Student: What is the target?

Tutor: It is a C2 domain of human protein unc-13 homolog D. The site spans several beta strands, their neighbouring loops and a short helical stretch.

Student: The target sequence is: ELGAVTVKASYRASEQKLRVELLSASSLLPLDSNGSSDPFVQLTLEPRHEFPELAARETQKHKKDLHPLFDETFEFLVPAEPCRKAGACLLLTVLDYDTLGADDLEGEAFLPLREVPGLSGSEEPG

The starting design, an 81-residue minibinder, is: QDRRARYEELLARGLPYEKKAIDVFLRVMRKSFKTRGDAEIDPEEKEDLYEFAIVWIDRYRDRKDTRKPFPRRFLILRVLT

A model of the two together, with the target as the first chain:
Amino acid sequence: ELGAVTVKASYRASEQKLRVELLSASSLLPLDSNGSSDPFVQLTLEPRHEFPELAARETQKHKKDLHPLFDETFEFLVPAEPCRKAGACLLLTVLDYDTLGADDLEGEAFLPLREVPGLSGSEEPG
Amino acid sequence: QDRRARYEELLARGLPYEKKAIDVFLRVMRKSFKTRGDAEIDPEEKEDLYEFAIVWIDRYRDRKDTRKPFPRRFLILRVLT
């Protein structure tokens, strides 16, 4: 059974702003020896050479929670042009924080930026 | 540059587990997009899936010592409108 990450995203060209609401994750694998995980999510725009100055953003860590409700909003100031290139995506990396120096990878999800309202060729919302 | 041709090139170079990983990736990406299962992917969305598979495979291969089996590295993405 695969876990999931739930988001809302939109792009506003007048502000050159990608808005991502990272809502929740669910059914994460327990990576701790205690049978749980302390998840958090890193948000990055890929590939790196198209978005070279953007620092990774992170959610708060949730202790002992395999179904965290994050409800955090992140805004990236980025031009539309690199976002519309093939392969451009928001990478969501879910990590388990509770280990010494070795955050374990829960998993990754991709959101193609060209599918985001405001970037989908400016023709029609899906 | 033909996205399908690049995808086939990656398959030709890959080991069997890379092919399986790509198949799982495509399945997960279909579920993560607003497609309602396997029958209703329009052609343009399918080409985008190939592009994302290429990016993902390149990223995975650049870290060729990534430890977890490919299927367990996926999370389903749900996008609310």

How does it sit there?

Tutor: It lays a strand alongside the target's strands and rests its second and third helices nearby. Every structure and binding outcome here is computed, not measured. We compare each design with the parent, the best design so far.

Student: Imagine the parent with only R78G, in the binder's strand. How would its affinity compare?

Tutor: It is predicted to be lower, so the parent stays. R78 makes backbone hydrogen bonds with target V5 and V7 and lies against target T6. The mutant cannot be placed reliably. Glycine's flexibility may loosen the strand pairing.

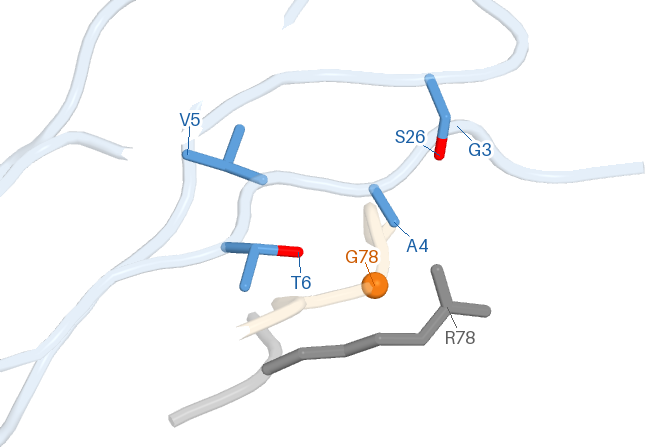
R78G laid onto the parent's pose near target V5 and T6, with the old side chain gray, the new one orange and target residues blue. The close-ups each come from a single predicted structure, whose polar contacts are dashed; the text follows the consensus of the predictions, so the two can differ.

Student: Do R59Q, in the third helix, and L75H, in the strand, strengthen binding?

Tutor: No, predicted binding weakens, and the pose is uncertain. The parent's R59 forms a salt bridge with target E108, while L75 nestles among target G3, V5, V94, G107 and E108. Polar histidine may suit that largely nonpolar pocket poorly, but neither mutation is isolated.

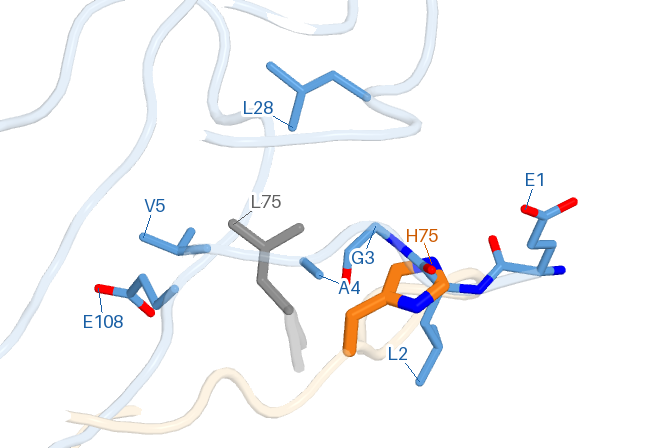
L75H laid onto the parent's pose near target G3, V5 and E108.

Student: Would P16D, in a loop, with I76K, in the strand, improve, impair or maintain binding?

Tutor: They likely maintain it, so neither is kept. Position 16 has no lasting target contact either way. K76 retains the backbone bonds to target G3 and V5 but loses isoleucine's contact with target L2. The pose shifts, and new helix contacts with target A86 and G87 may compensate.

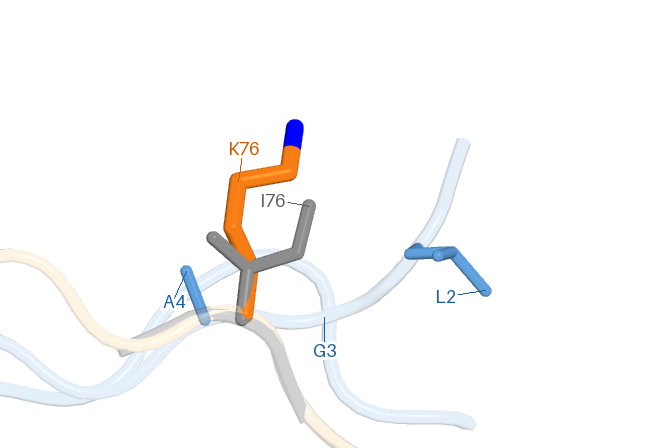
I76K beside target L2, G3 and A4.

Student: How would affinity compare with R59W alone?

Tutor: The prediction is roughly unchanged, and the parent stays. Tryptophan gives up the salt bridge with target E108 and leans on target E46 and P47. That bridge seems dispensable when a large ring supplies other contacts.

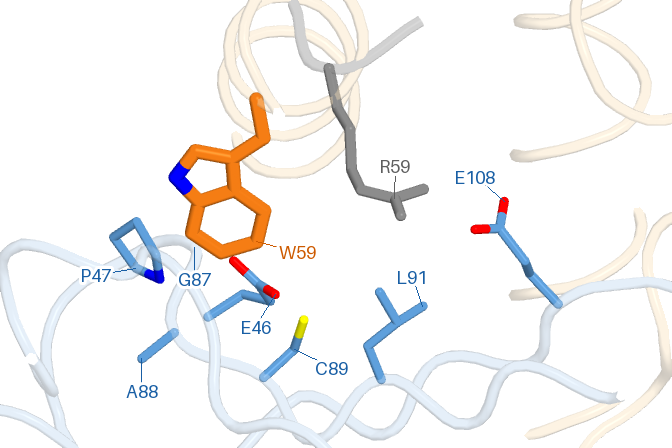
R59W near target E46, P47 and E108.

Student: Does R78N strengthen binding?

Tutor: No, modelled binding stays about the same, and R78 remains. Asparagine preserves the backbone pairing and adds a hydrogen bond to target T6, so arginine's charge appears unnecessary.

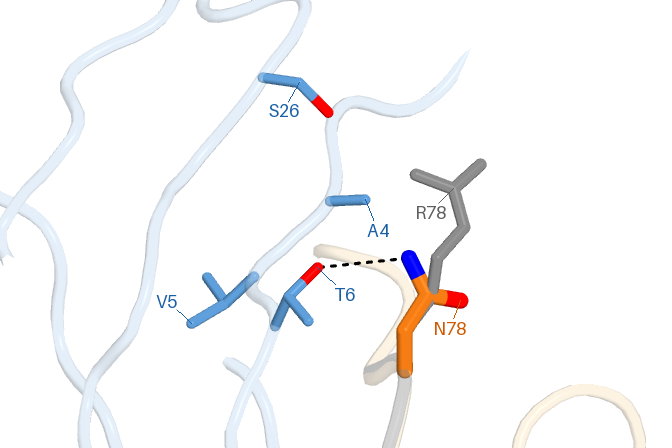
R78N beside target V5 and T6.

Student: What is your estimate for V55I, in the third helix?

Tutor: It likely maintains binding and is not kept. Valine only grazes target G87, and isoleucine merely brushes target E46 and F110 as well. The pose shifts, but the extra carbon finds little to hold.

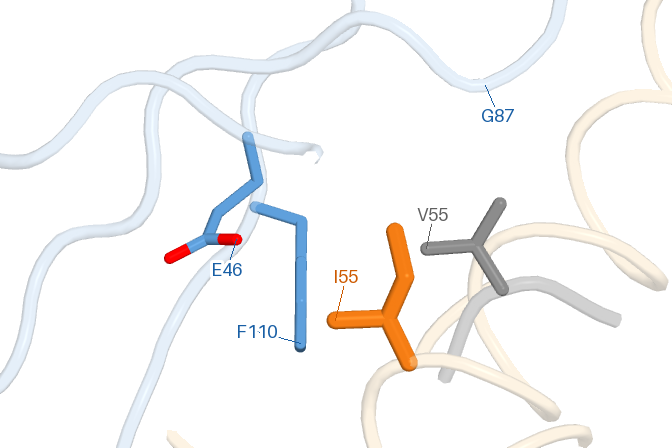
V55I near target E46, G87 and F110.

Student: Suppose the only difference is M29L, in the second helix.

Tutor: Predicted affinity is comparable, so M29 stays. Methionine rests on target F110 and P112, whereas leucine makes no lasting contact. Gains elsewhere, including a hydrogen bond from binder Y60 to target E108, may offset the loss.

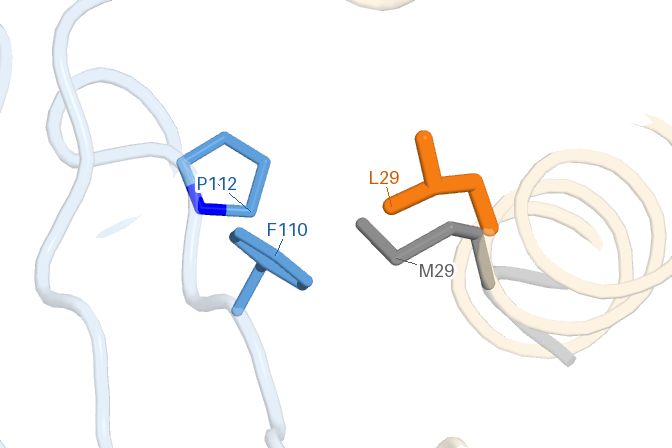
M29L near target F110 and P112.

Student: Does L77Q, in the strand, strengthen binding?

Tutor: No, binding is predicted to weaken, with no dependable pose. The parent's L77 sits among target V7, A109 and L111. Those nonpolar side chains offer no hydrogen-bond partners, which probably makes burying glutamine costly.

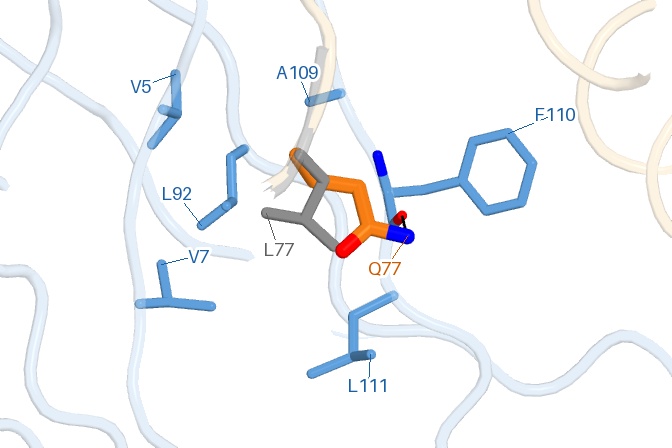
L77Q among target V7, A109 and L111.

Student: What would F52M, in the third helix, and F70L, in a loop, do?

Tutor: They likely improve binding, and this design becomes the parent. F52 touches target G87 and P112; methionine keeps both and also reaches target F110. Its flexible chain may fit that patch better than a rigid ring. Position 70 has no sustained target contact before or after, but it could affect the fold, so neither mutation gets sole credit.

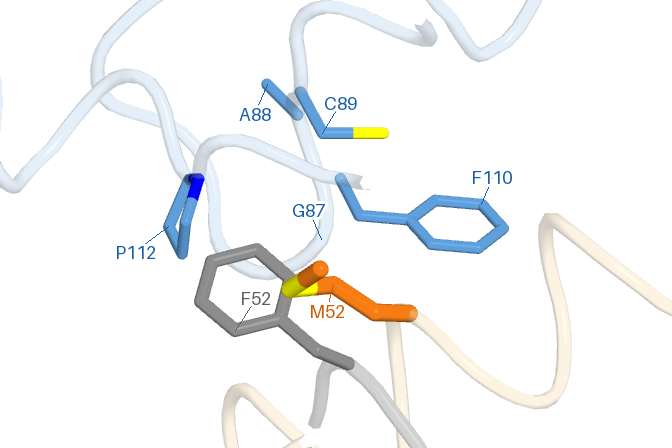
F52M against target G87, F110 and P112.

Student: How would R78E compare with this parent?

Tutor: Its computed affinity is comparable, and it is not kept. Glutamate retains the backbone bonds and the contacts with target A4 and T6, and adds a hydrogen bond to that threonine. Even reversed charge seems tolerated.

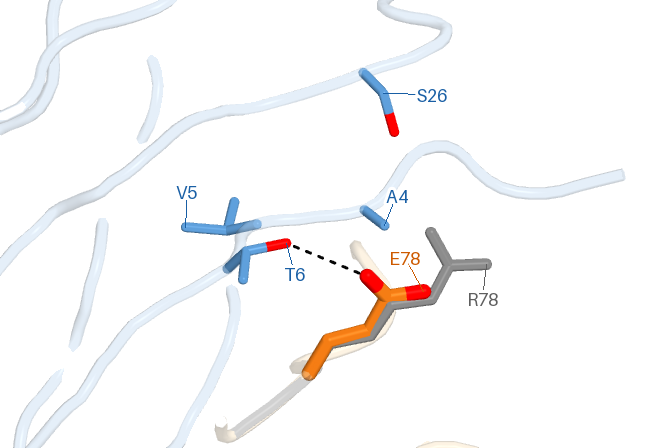
R78E beside target A4, V5 and T6.

Student: Does R78Y strengthen binding?

Tutor: No, predicted binding is far weaker, and the design has no trustworthy placement. Arginine, asparagine and glutamate all fit beside target T6, so tyrosine's bulky ring may be the trouble, though no contact establishes that.

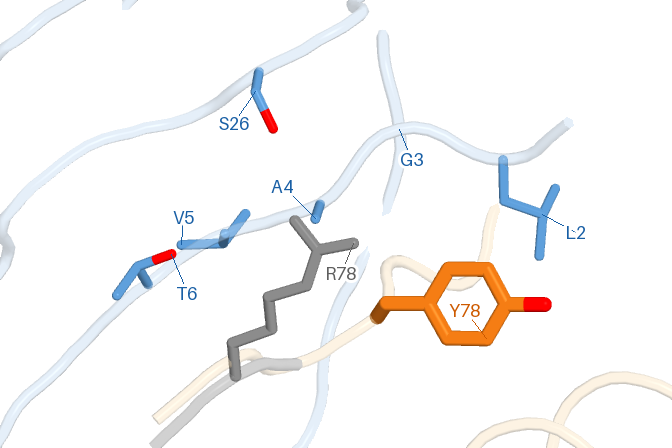
R78Y laid onto the parent's pose near target A4, V5 and T6.

Student: And your estimate for R73Q with R78K, both in the strand?

Tutor: They likely impair binding and leave the pose unresolved. The parent's R73 stretches along target L29, L105, E106 and G107, hydrogen-bonding to the backbone of target L105 and E108. Shorter glutamine may lose that reach, but lysine's effect beside target T6 cannot be separated out.

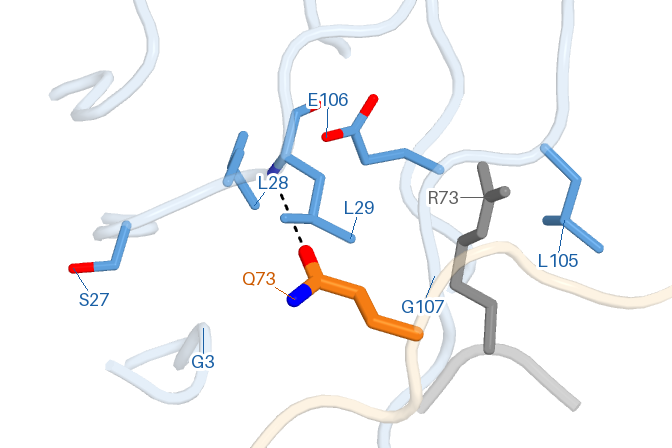
R73Q near target L29, L105, E106 and G107.

Student: Imagine R78M together with L80S, near the strand's end. How would affinity compare?

Tutor: It is predicted to be far lower, with no reliable pose. The parent's L80 covers target T6, K8 and L23, which small, polar serine probably cannot do. Methionine also removes the polar tip at position 78, so either mutation could contribute.

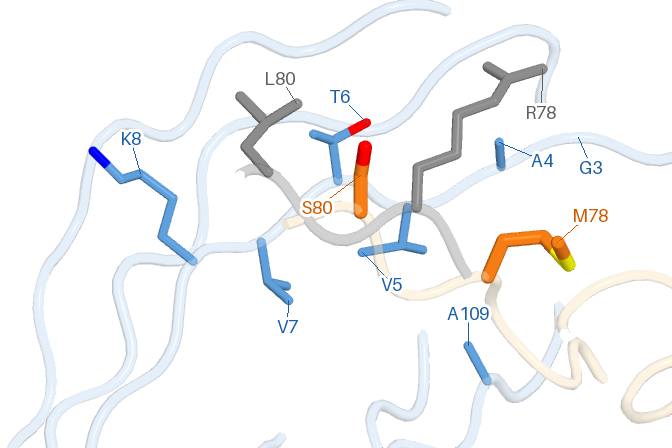
R78M and L80S laid onto the parent's pose near target T6, V7 and K8.

Student: Does R3Y, in the first helix, strengthen binding?

Tutor: Yes, in the prediction it does, and it joins the parent. Arginine only skims target A86, and tyrosine has no persistent target contact. Elsewhere, binder F33 meets target P112 and binder E47 meets target A86, while binder R36 loses a salt bridge with target E115. The effect may be indirect; the contacts do not settle it.

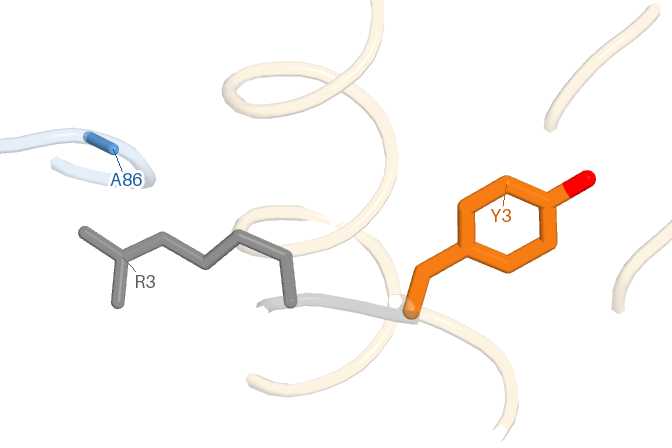
R3Y with target A86.

Student: Would V79L, in the strand, improve, impair or maintain binding?

Tutor: It likely maintains binding, so V79 stays. Valine hardly reaches target V7 and L111, while leucine presses against both, plus target K8 and E115. However, binder L80 loses target L23, perhaps cancelling the gain.

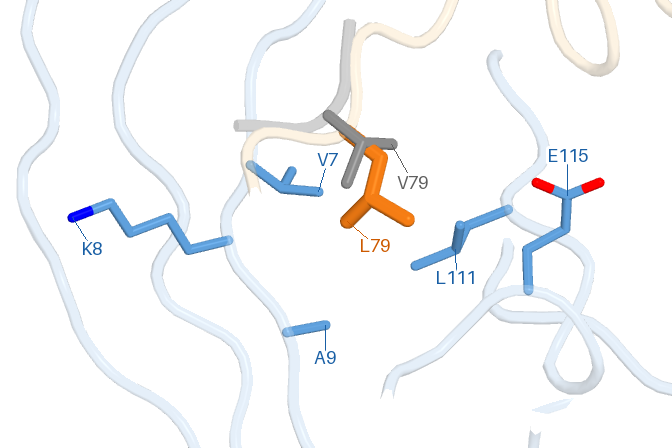
V79L near target V7, K8, L111 and E115.

Student: Picture this parent with only I76K. How would it compare?

Tutor: Predicted affinity is far lower, and I76 stays. Lysine keeps the backbone bonds and the contacts with target L2 and A4, yet the pose shifts and binder V28 loses target L2. The same mutation was tolerated alongside P16D in the earlier parent, so its cost seems to depend on context. The local contacts do not explain the difference.

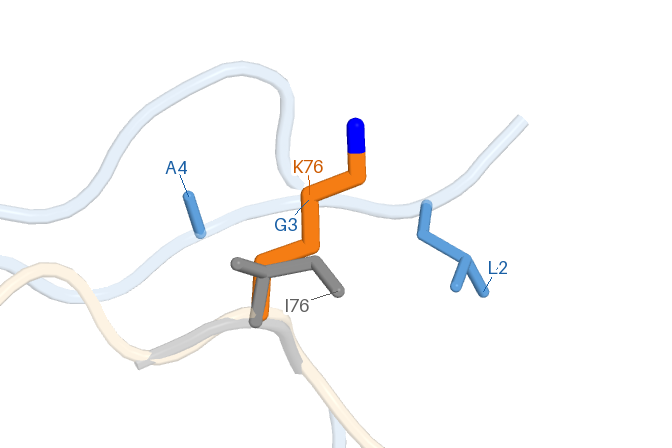
I76K against target L2, G3 and A4.

Student: Does E44Q, in the third helix, strengthen binding?

Tutor: Yes, modelled binding is stronger, and the mutation is carried forward. Glutamate's salt bridge with target R114 becomes an uncharged contact. Binder E47 and D48 pair with that arginine in this design, and binder E45 and D48 lie near the negative target E115. Removing a charge from this acidic cluster may ease repulsion.

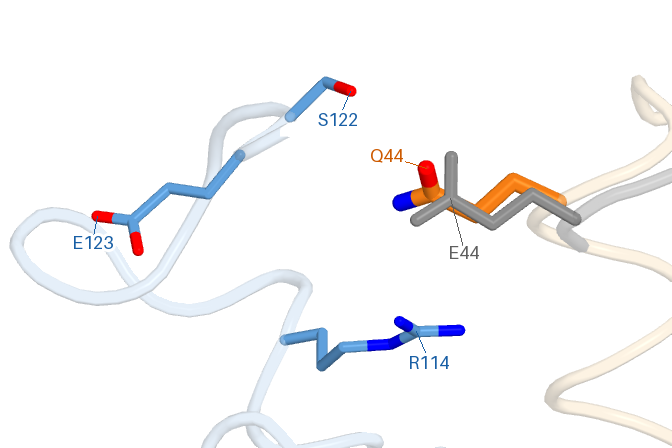
E44Q beside target R114.

Student: What do you estimate for F33W, in the second helix, with L80I?

Tutor: They likely impair binding greatly, so the parent stays. F33 lies against target P112 and E115, contacts that tryptophan loses. Isoleucine keeps target T6 and L23 but loses target K8, and the pose shifts. Both remain hydrophobic, suggesting that shape matters, though their effects cannot be separated.

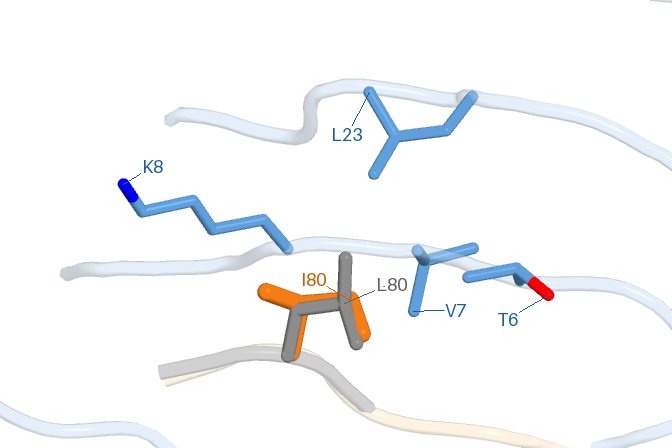
L80I near target T6, K8 and L23.

Student: Which design is best overall?

Tutor: The one carrying R3Y, E44Q, F52M and F70L. It is predicted to bind far better than the start, with a confidently modelled interface.

Its sequence is: QDYRARYEELLARGLPYEKKAIDVFLRVMRKSFKTRGDAEIDPQEKEDLYEMAIVWIDRYRDRKDTRKPLPRRFLILRVLT

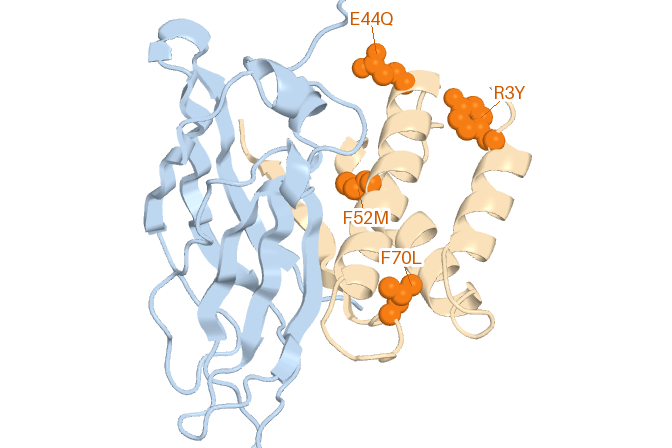
The final complex, with the target pale blue, the binder pale orange and the side chains that differ from the start as orange spheres.

Student: So what does this target want from a binder?

Tutor: The predictions favor a strand whose backbone pairs with target G3, V5, V7 and E108. Along it, they favor leucine at binder positions 75, 77 and 80, isoleucine at 76 and a long arginine at 73. Only the preferences at 76 and 77 rest on single mutations. Binder position 78 accepts arginine, asparagine or glutamate beside target T6.

On the helices, they favor nonpolar cover for target F110 and P112, supplied by binder F25, M29, F33, M52 and W56. Near target R114 and E115, they favor neutral glutamine at binder position 44, with binder E47 and D48 providing the salt bridges. They also favor binder Y3 and, together with M52, L70, although neither holds the target directly.

They argue against polar replacements for the strand's leucines, glycine or tyrosine at 78, lysine at 76 in the later parent, and F33W combined with L80I. Extra contacts alone, as with V79L, need not raise predicted affinity.